The binder covered a surface of small ribosomal subunit protein eS24, from the Asgard group of archaea, where charged side chains on the strands lie beside short helices and loops. The target sequence may represent one domain of the protein.

Target sequence: MKIEILSERENKPLARKEVDFRVDHAGASTPSRADIQAKIVAQFDADSSAVIIRNLDTKFGAGITEGTARIYSDPDQMKRIELNHIVKRHESKKQEGGEA

The starting design was a helical minibinder of 94 residues: NPIDNMSPKQLKNYLIREIEEEGKEKGLPQKPIDEIISEFKVLVNYSRDKALIIADAFLESLEKRLPDSLKKDGEELAETMMEYAILAIDKMNQ

Backbone model:
Amino acid sequence: MKIEILSERENKPLARKEVDFRVDHAGASTPSRADIQAKIVAQFDADSSAVIIRNLDTKFGAGITEGTARIYSDPDQMKRIELNHIVKRHESKKQEGGEA
Amino acid sequence: NPIDNMSPKQLKNYLIREIEEEGKEKGLPQKPIDEIISEFKVLVNYSRDKALIIADAFLESLEKRLPDSLKKDGEELAETMMEYAILAIDKMNQ
Repeated sequence: MKIEILSERENKPLARKEVDFRVDHAGASTPSRADIQAKIVAQFDADSSAVIIRNLDTKFGAGITEGTARIYSDPDQMKRIELNHIVKRHESKKQEGGEA
Repeated sequence: NPIDNMSPKQLKNYLIREIEEEGKEKGLPQKPIDEIISEFKVLVNYSRDKALIIADAFLESLEKRLPDSLKKDGEELAETMMEYAILAIDKMNQ
């Protein structure tokens, strides 16, 4: 699994970094949300409890998954900003991939 | 944190400026940026729960009206605007 960072943006009022990424997993199963989160945490040397994966869109047949991540300054800031309905919309995709 | 020391008027004006700057950085046309700013100004006058309902309707409408090439960036800015509106409402109710 290879992850490519497509763009990064700083959002100062919300104290977070906004990241667009792409995962190439040709010939392999679609990576889990937890696998992607771990890679983002490692790539940015981030606090795993302050990272959330927002969107995942898999291009079946191409072995490509694209998505967005948010890297907050600290976990309390993440909790303060993330809206329940946004988090709940991701529950059907097992967004609860552990505390990471 | 600069927003902690702002008056409600200062915070509103700051967040409007941030919406404009982010929209321009994304390369969005001015019209959708202006619409998102106008919606922010409306939302900050409502309670938190009402603002969320109104913002969801706005996001659905915007998604349907934007050309495909702009949908991702426009929806992202509108979601950021909604998060800014909630931030402002919460600060004003402290």

All structures and changes in binding were computed, and none was measured in the laboratory. Each mutant was built on the best design so far, the incumbent, and compared with it. All mutations were in the binder, and target residues are identified as such.

## Mutant 1: E83Q and Y84M

In helix 4, E83 packed against target L14 and I81 and formed salt bridges with target R16 and R70, but lay near the like charge of target E82. Y84 hydrogen-bonded to target N11 and rested on target P13 and L14. All told, the mutant was predicted to bind more strongly, and it became the incumbent.

Q83 kept the contact with target I81 and hydrogen-bonded to target R16, as binder T80 now did too. M84 packed on target L14. A neutral amide may have relieved repulsion while preserving a polar contact, although the flexible methionine could also have contributed.

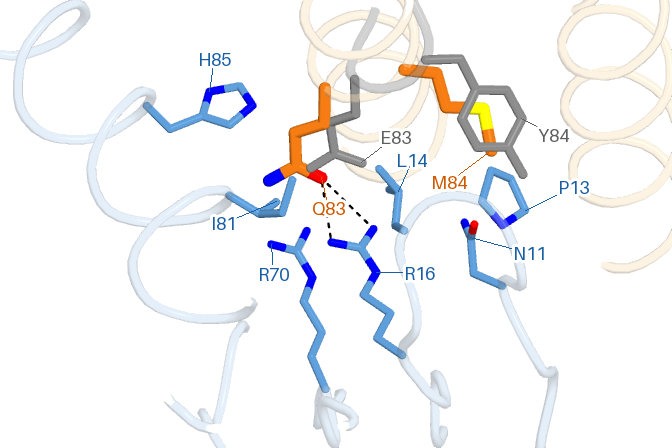
E83Q and Y84M are shown near target N11, P13, L14, R16 and I81, with old side chains gray, new ones orange and target residues blue. Each close-up shows one of several predicted models, with close polar atoms joined by dashes; a bond that most other predictions lack is treated as absent in the text.

## Mutant 2: Q83N and L87M

Q83 linked target R16 and I81, and L87, a turn further along helix 4, lay against target P13. This pair probably made a far worse binder in the model.

The complex could not be placed with confidence. Asparagine, one methylene shorter than glutamine, may have lacked the necessary reach, but L87M was not tested separately.

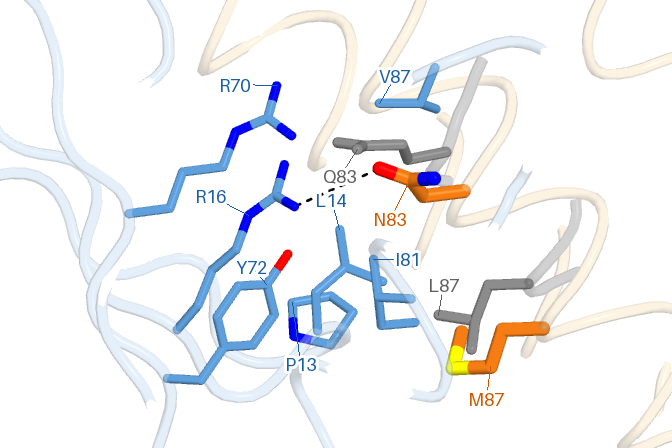
Q83N and L87M are shown with target P13, L14, R16 and I81.

## Mutant 3: E79Y and M82F

In helix 4, E79 formed salt bridges with target R54 and R70, while M82 packed against target H85. Against the incumbent, the mutant lost on predicted binding.

Y79 lay against target R54 without pairing with its charge, and F82 had no consistent partner. Binder E76 took over the salt bridges, apparently without making up for the losses.

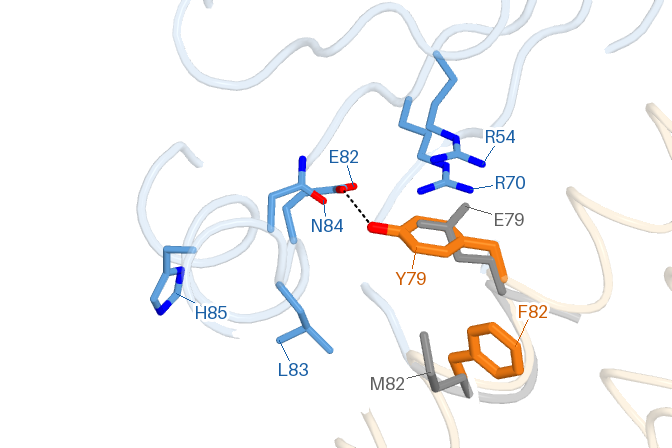
E79Y and M82F are shown with target R54, R70 and H85.

## Mutant 4: E25S and Q83A

E25, in helix 1, formed a salt bridge with target R9, and Q83 contacted target R16 and I81. With these mutations in the binder, predicted affinity fell sharply.

S25 still hydrogen-bonded to target R9, whereas A83 reached only target L14. Together with mutant 2, this suggested that position 83 needed a long polar side chain, though the lost charge at position 25 may have added to the cost.

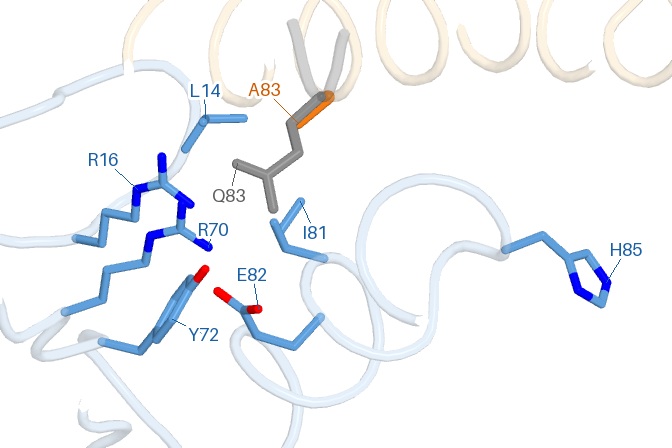
Q83A is shown with target L14, R16 and I81.

## Mutant 5: P2E and E79Q

P2, in the N-terminal loop, only grazed target K12, and E79 paired with target R54 and R70. Overall, the mutant was expected to bind more weakly.

E2 made no lasting contact. Q79 reached the same arginines through hydrogen bonds, which probably held them less firmly than a carboxylate had.

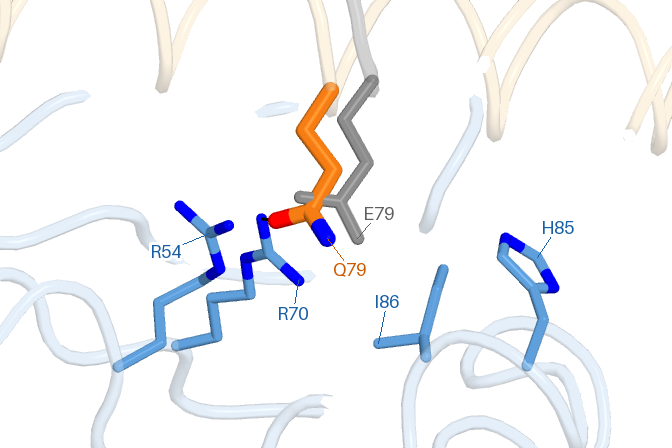
E79Q is shown with target R54 and R70.

## Mutant 6: L52D and K72H

L52, in helix 3, had no stable target contact, and K72, in helix 4, brushed target E66, G67 and T68. The predictions marked this mutant as a probably poorer binder.

D52 packed on target I86 and formed a salt bridge with target R89, while H72 lightly touched target N55. Binder M82 left target H85. The new salt bridge did not yield a net gain, perhaps because of this rearrangement.

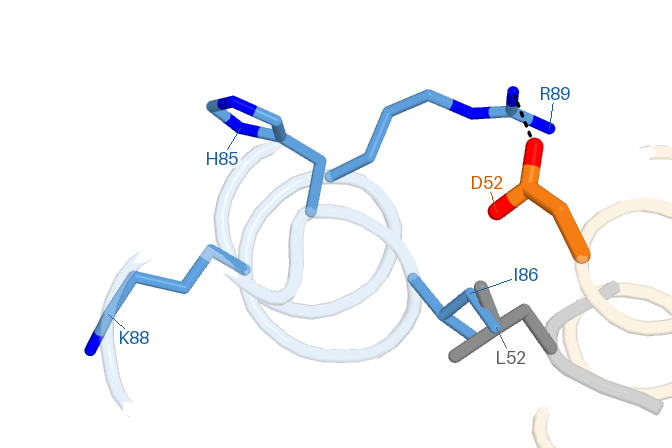
L52D is shown with target H85, I86 and R89.

## Mutant 7: R48V and M82S

R48, in helix 3, hydrogen-bonded to target N84, and M82 rested on target H85. The incumbent likely beat this mutant on modelled binding.

V48 made no regular contact, and S82 exchanged packing for a hydrogen bond to target H85. Both side chains were shorter, which may have loosened this edge of the interface.

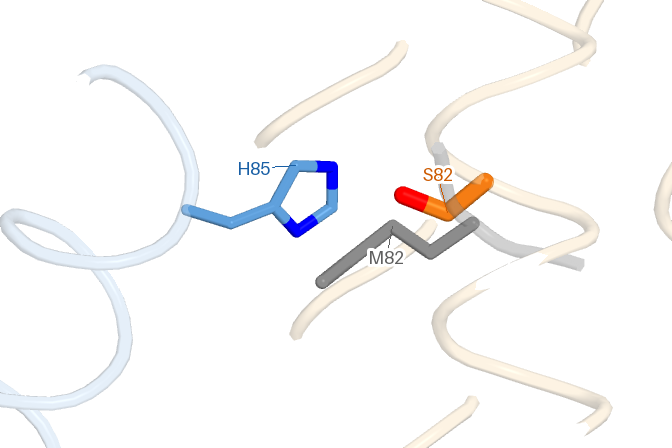
M82S is shown with target H85.

## Mutant 8: Y14I and E79D

Y14, in helix 1, packed on target P13, and E79 engaged target R54 and R70. When the mutations were introduced, computed affinity dropped.

I14 scarcely reached target P13. D79 retained the salt bridges and also contacted target H85, while binder E76 joined in at the arginines. Since charge pairing survived, the loss of aromatic packing on the proline was a plausible cause, although the shorter acid could not be excluded.

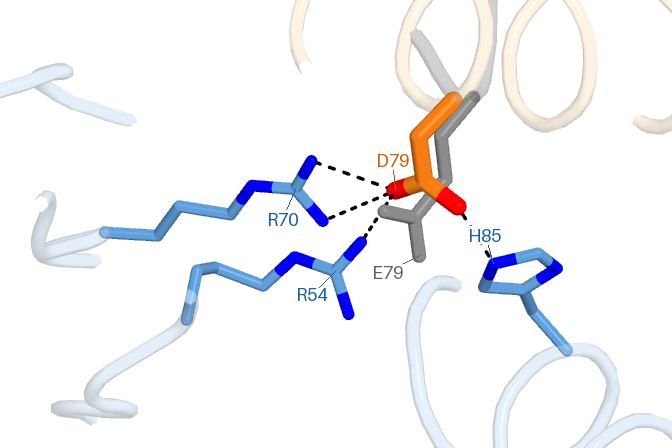
E79D is shown with target R54, R70 and H85.

## Mutant 9: E22M and T80D

E22, in helix 1, packed on target R9 near the like-charged target E18. T80, in helix 4, hydrogen-bonded to target R16. On balance, the mutant was predicted to bind less strongly.

The binder shifted on the target, and M22 only skimmed target N11. D80 formed a salt bridge with target R16 but brought a negative charge close to target E18, which may have offset the attraction.

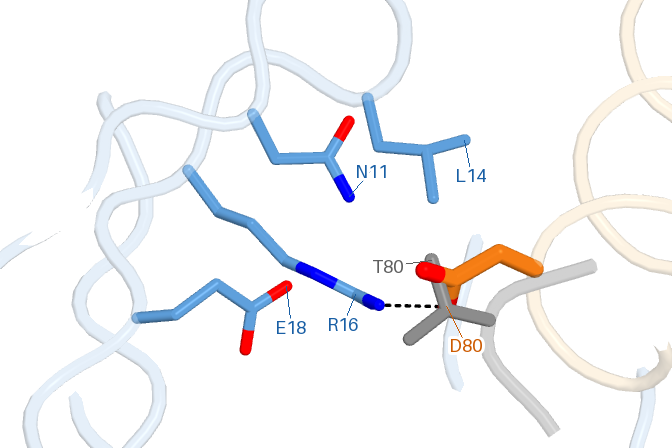
T80D is shown with target N11, R16 and E18.

## Mutant 10: D56S and Q83N

D56, in helix 3, formed a salt bridge with target R89, and Q83 spanned target R16 and I81. The model rated this a much worse binder.

No reliable binding mode emerged. The same had happened with Q83N alongside a different mutation, which strengthened the case for side-chain length at position 83. Removing the D56 charge may also have mattered.

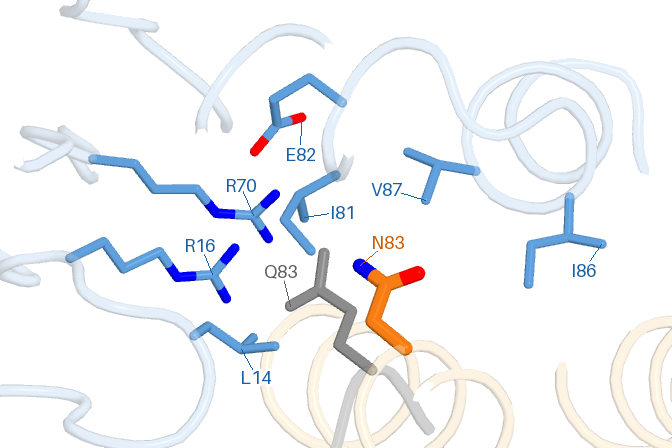
Q83N is shown with target L14, R16, R70 and I81.

## Mutant 11: L15T and L52M

L15, in helix 1, packed against target P13, whereas L52 had no settled partner on the target. Compared with the incumbent, the mutant fell short on predicted binding.

T15 lost the proline contact, and M52 just brushed target H85. The binder moved, taking its E22 and E25 away from target R9. Threonine, small and less suited to helices, may have left helix 1 poorly anchored.

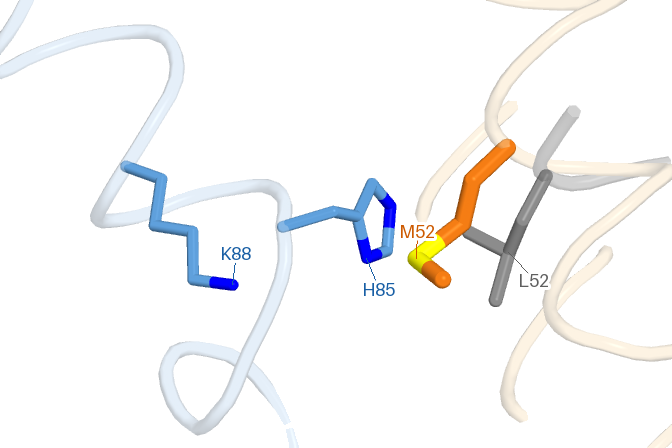
L52M is shown with target H85 and K88.

## Mutant 12: I3D and L52M

I3, in the N-terminal loop, packed on target P13, and L52 made no persistent target contact. With this pair in place, expected affinity declined.

D3 lost the proline contact, as might be expected of a charge facing a nonpolar ring. M52 grazed target L83 and N84, and binder M82 left target H85. Every mutant altered at position 52 had fared worse, so the leucine may have had an indirect structural role.

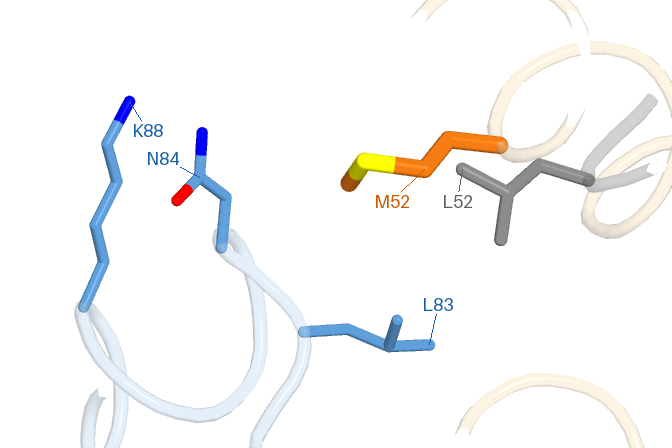
L52M is shown with target L83, N84 and K88.

## Mutant 13: L15M and T80S

L15 rested on target P13, and T80 hydrogen-bonded to target R16. Taken together, the mutations were predicted to strengthen binding, and both were carried forward.

M15 kept the proline contact, which binder M84 now shared, and S80 hydrogen-bonded to target N11. Methionine preserved the nonpolar reach that threonine had lacked at position 15, while serine offered a small hydroxyl without the charge of aspartate. Either could have accounted for the gain.

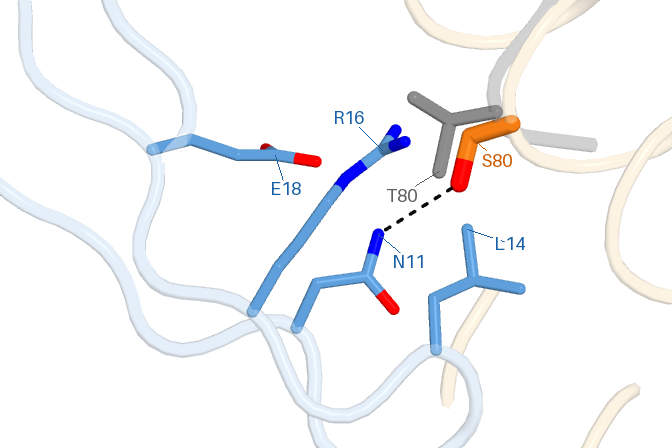
T80S is shown with target N11, R16 and E18.

## Mutant 14: I3V and D34N

In the new incumbent, I3 made only slight contact with target P13, and D34, in helix 2, had no regular target partner. For predicted binding, this was probably a neutral change, and it was not adopted.

V3 still grazed the proline, and N34 remained unengaged. Conservative substitutions at peripheral positions apparently mattered little.

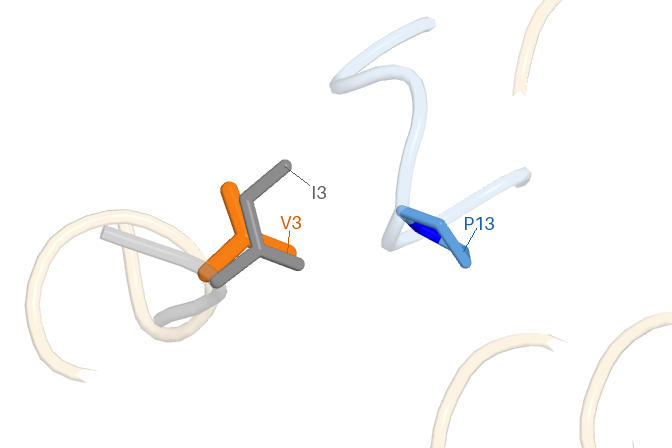
I3V is shown with target P13.

## Mutant 15: E22L and K26M

E22 now formed a salt bridge with target R9 and a hydrogen bond with target N11, but remained near target E18. K26, a turn further along helix 1, had no stable target contact. Against the incumbent, the mutant won on predicted binding and replaced it.

L22 packed on target R9 and N11, and M26 also packed on target R9. Binder S80 gained hydrogen bonds to target R16 and E18, while binder E25 lost its salt bridge. Nonpolar contact along the arginine side chain, with less repulsion from target E18, may have outweighed the lost charge pairs. E22M had been part of a weaker mutant, however, so removing that charge did not guarantee a gain.

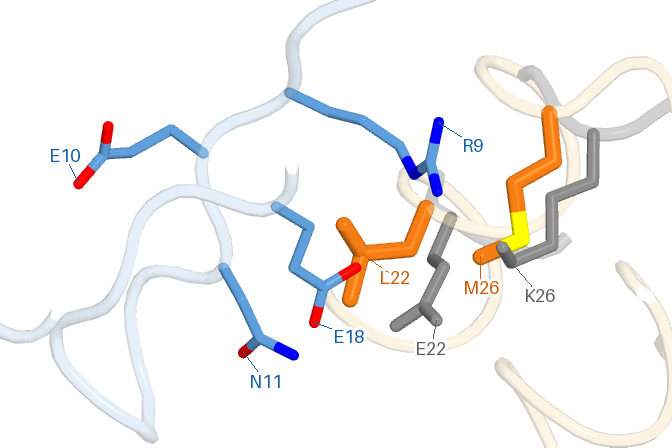
E22L and K26M are shown with target R9, N11 and E18.

## Mutant 16: I3V and D73A

I3 lay marginally against target P13, and D73, in helix 4, made no consistent target contact. When both were replaced, modelled affinity held roughly steady, and the incumbent was retained.

The contacts were essentially unchanged for V3 and A73, again suggesting tolerance outside the main interface.

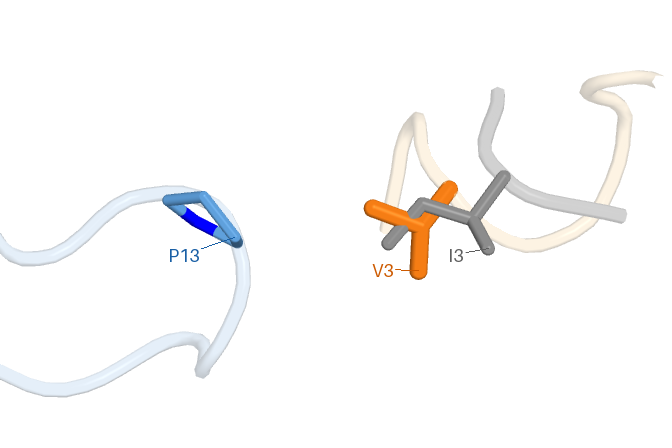
I3V is shown beside target P13.

## Mutant 17: R48N and D56E

In this incumbent, R48 had no lasting target contact, and D56 only brushed target R89. All told, the mutant was predicted to bind far more weakly.

The model could not dock it confidently. The sparse contacts of the original residues did not explain so large an effect.

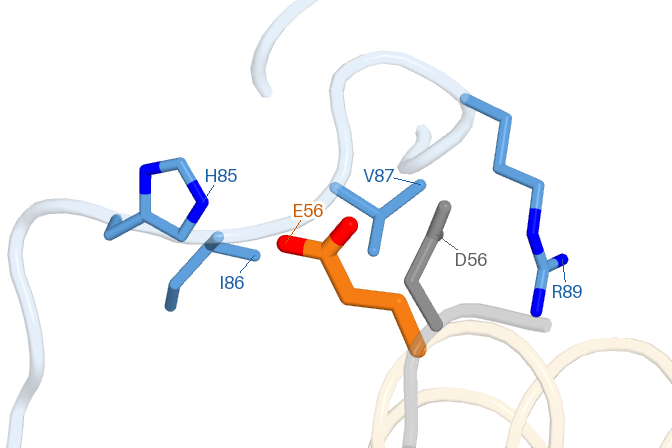
D56E is shown with target H85, I86 and R89, with the mutant laid onto the earlier design's pose.

## The resulting design and its target

Mutant 15 was the best design overall, carrying L15M, E22L, K26M, T80S, E83Q and Y84M. It was predicted to bind far better than the starting design, with a confidently modelled interface.

Final sequence: NPIDNMSPKQLKNYMIREIEELGKEMGLPQKPIDEIISEFKVLVNYSRDKALIIADAFLESLEKRLPDSLKKDGEELAESMMQMAILAIDKMNQ

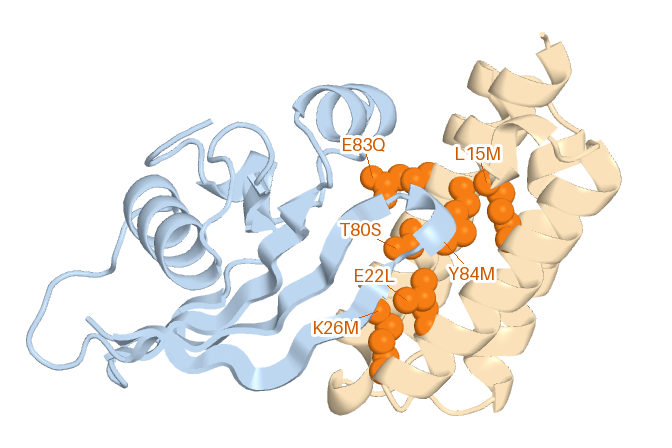
The whole final complex is shown with the target pale blue, the binder pale orange and the side chains that differ from the start as orange spheres.

Binder helices 1 and 4 carried the interface. Because mutations came in pairs, the preferences at individual positions remained inferences. The predictions favored substantial nonpolar side chains around target P13 and L14, supplied by binder Y14, M15 and M84, with binder L87 against target R80 and I81. They also favored nonpolar packing on target R9, from binder L22 and M26.

Among the polar positions, the predictions favored glutamine at binder position 83, long enough to reach target R16 while packing on target L14 and I81. Position 80 suited a small neutral hydroxyl among target N11, R16 and E18. Position 79 suited glutamate, paired with target R54 and R70 and supported by binder E76.

The predictions argued against shortening Q83, neutralizing E79, placing an acid at position 80, or putting small or charged residues against target P13. They also favored leaving binder R48, L52, D56 and M82 unchanged, since every mutant that altered one of them fared worse despite their limited contact with the target.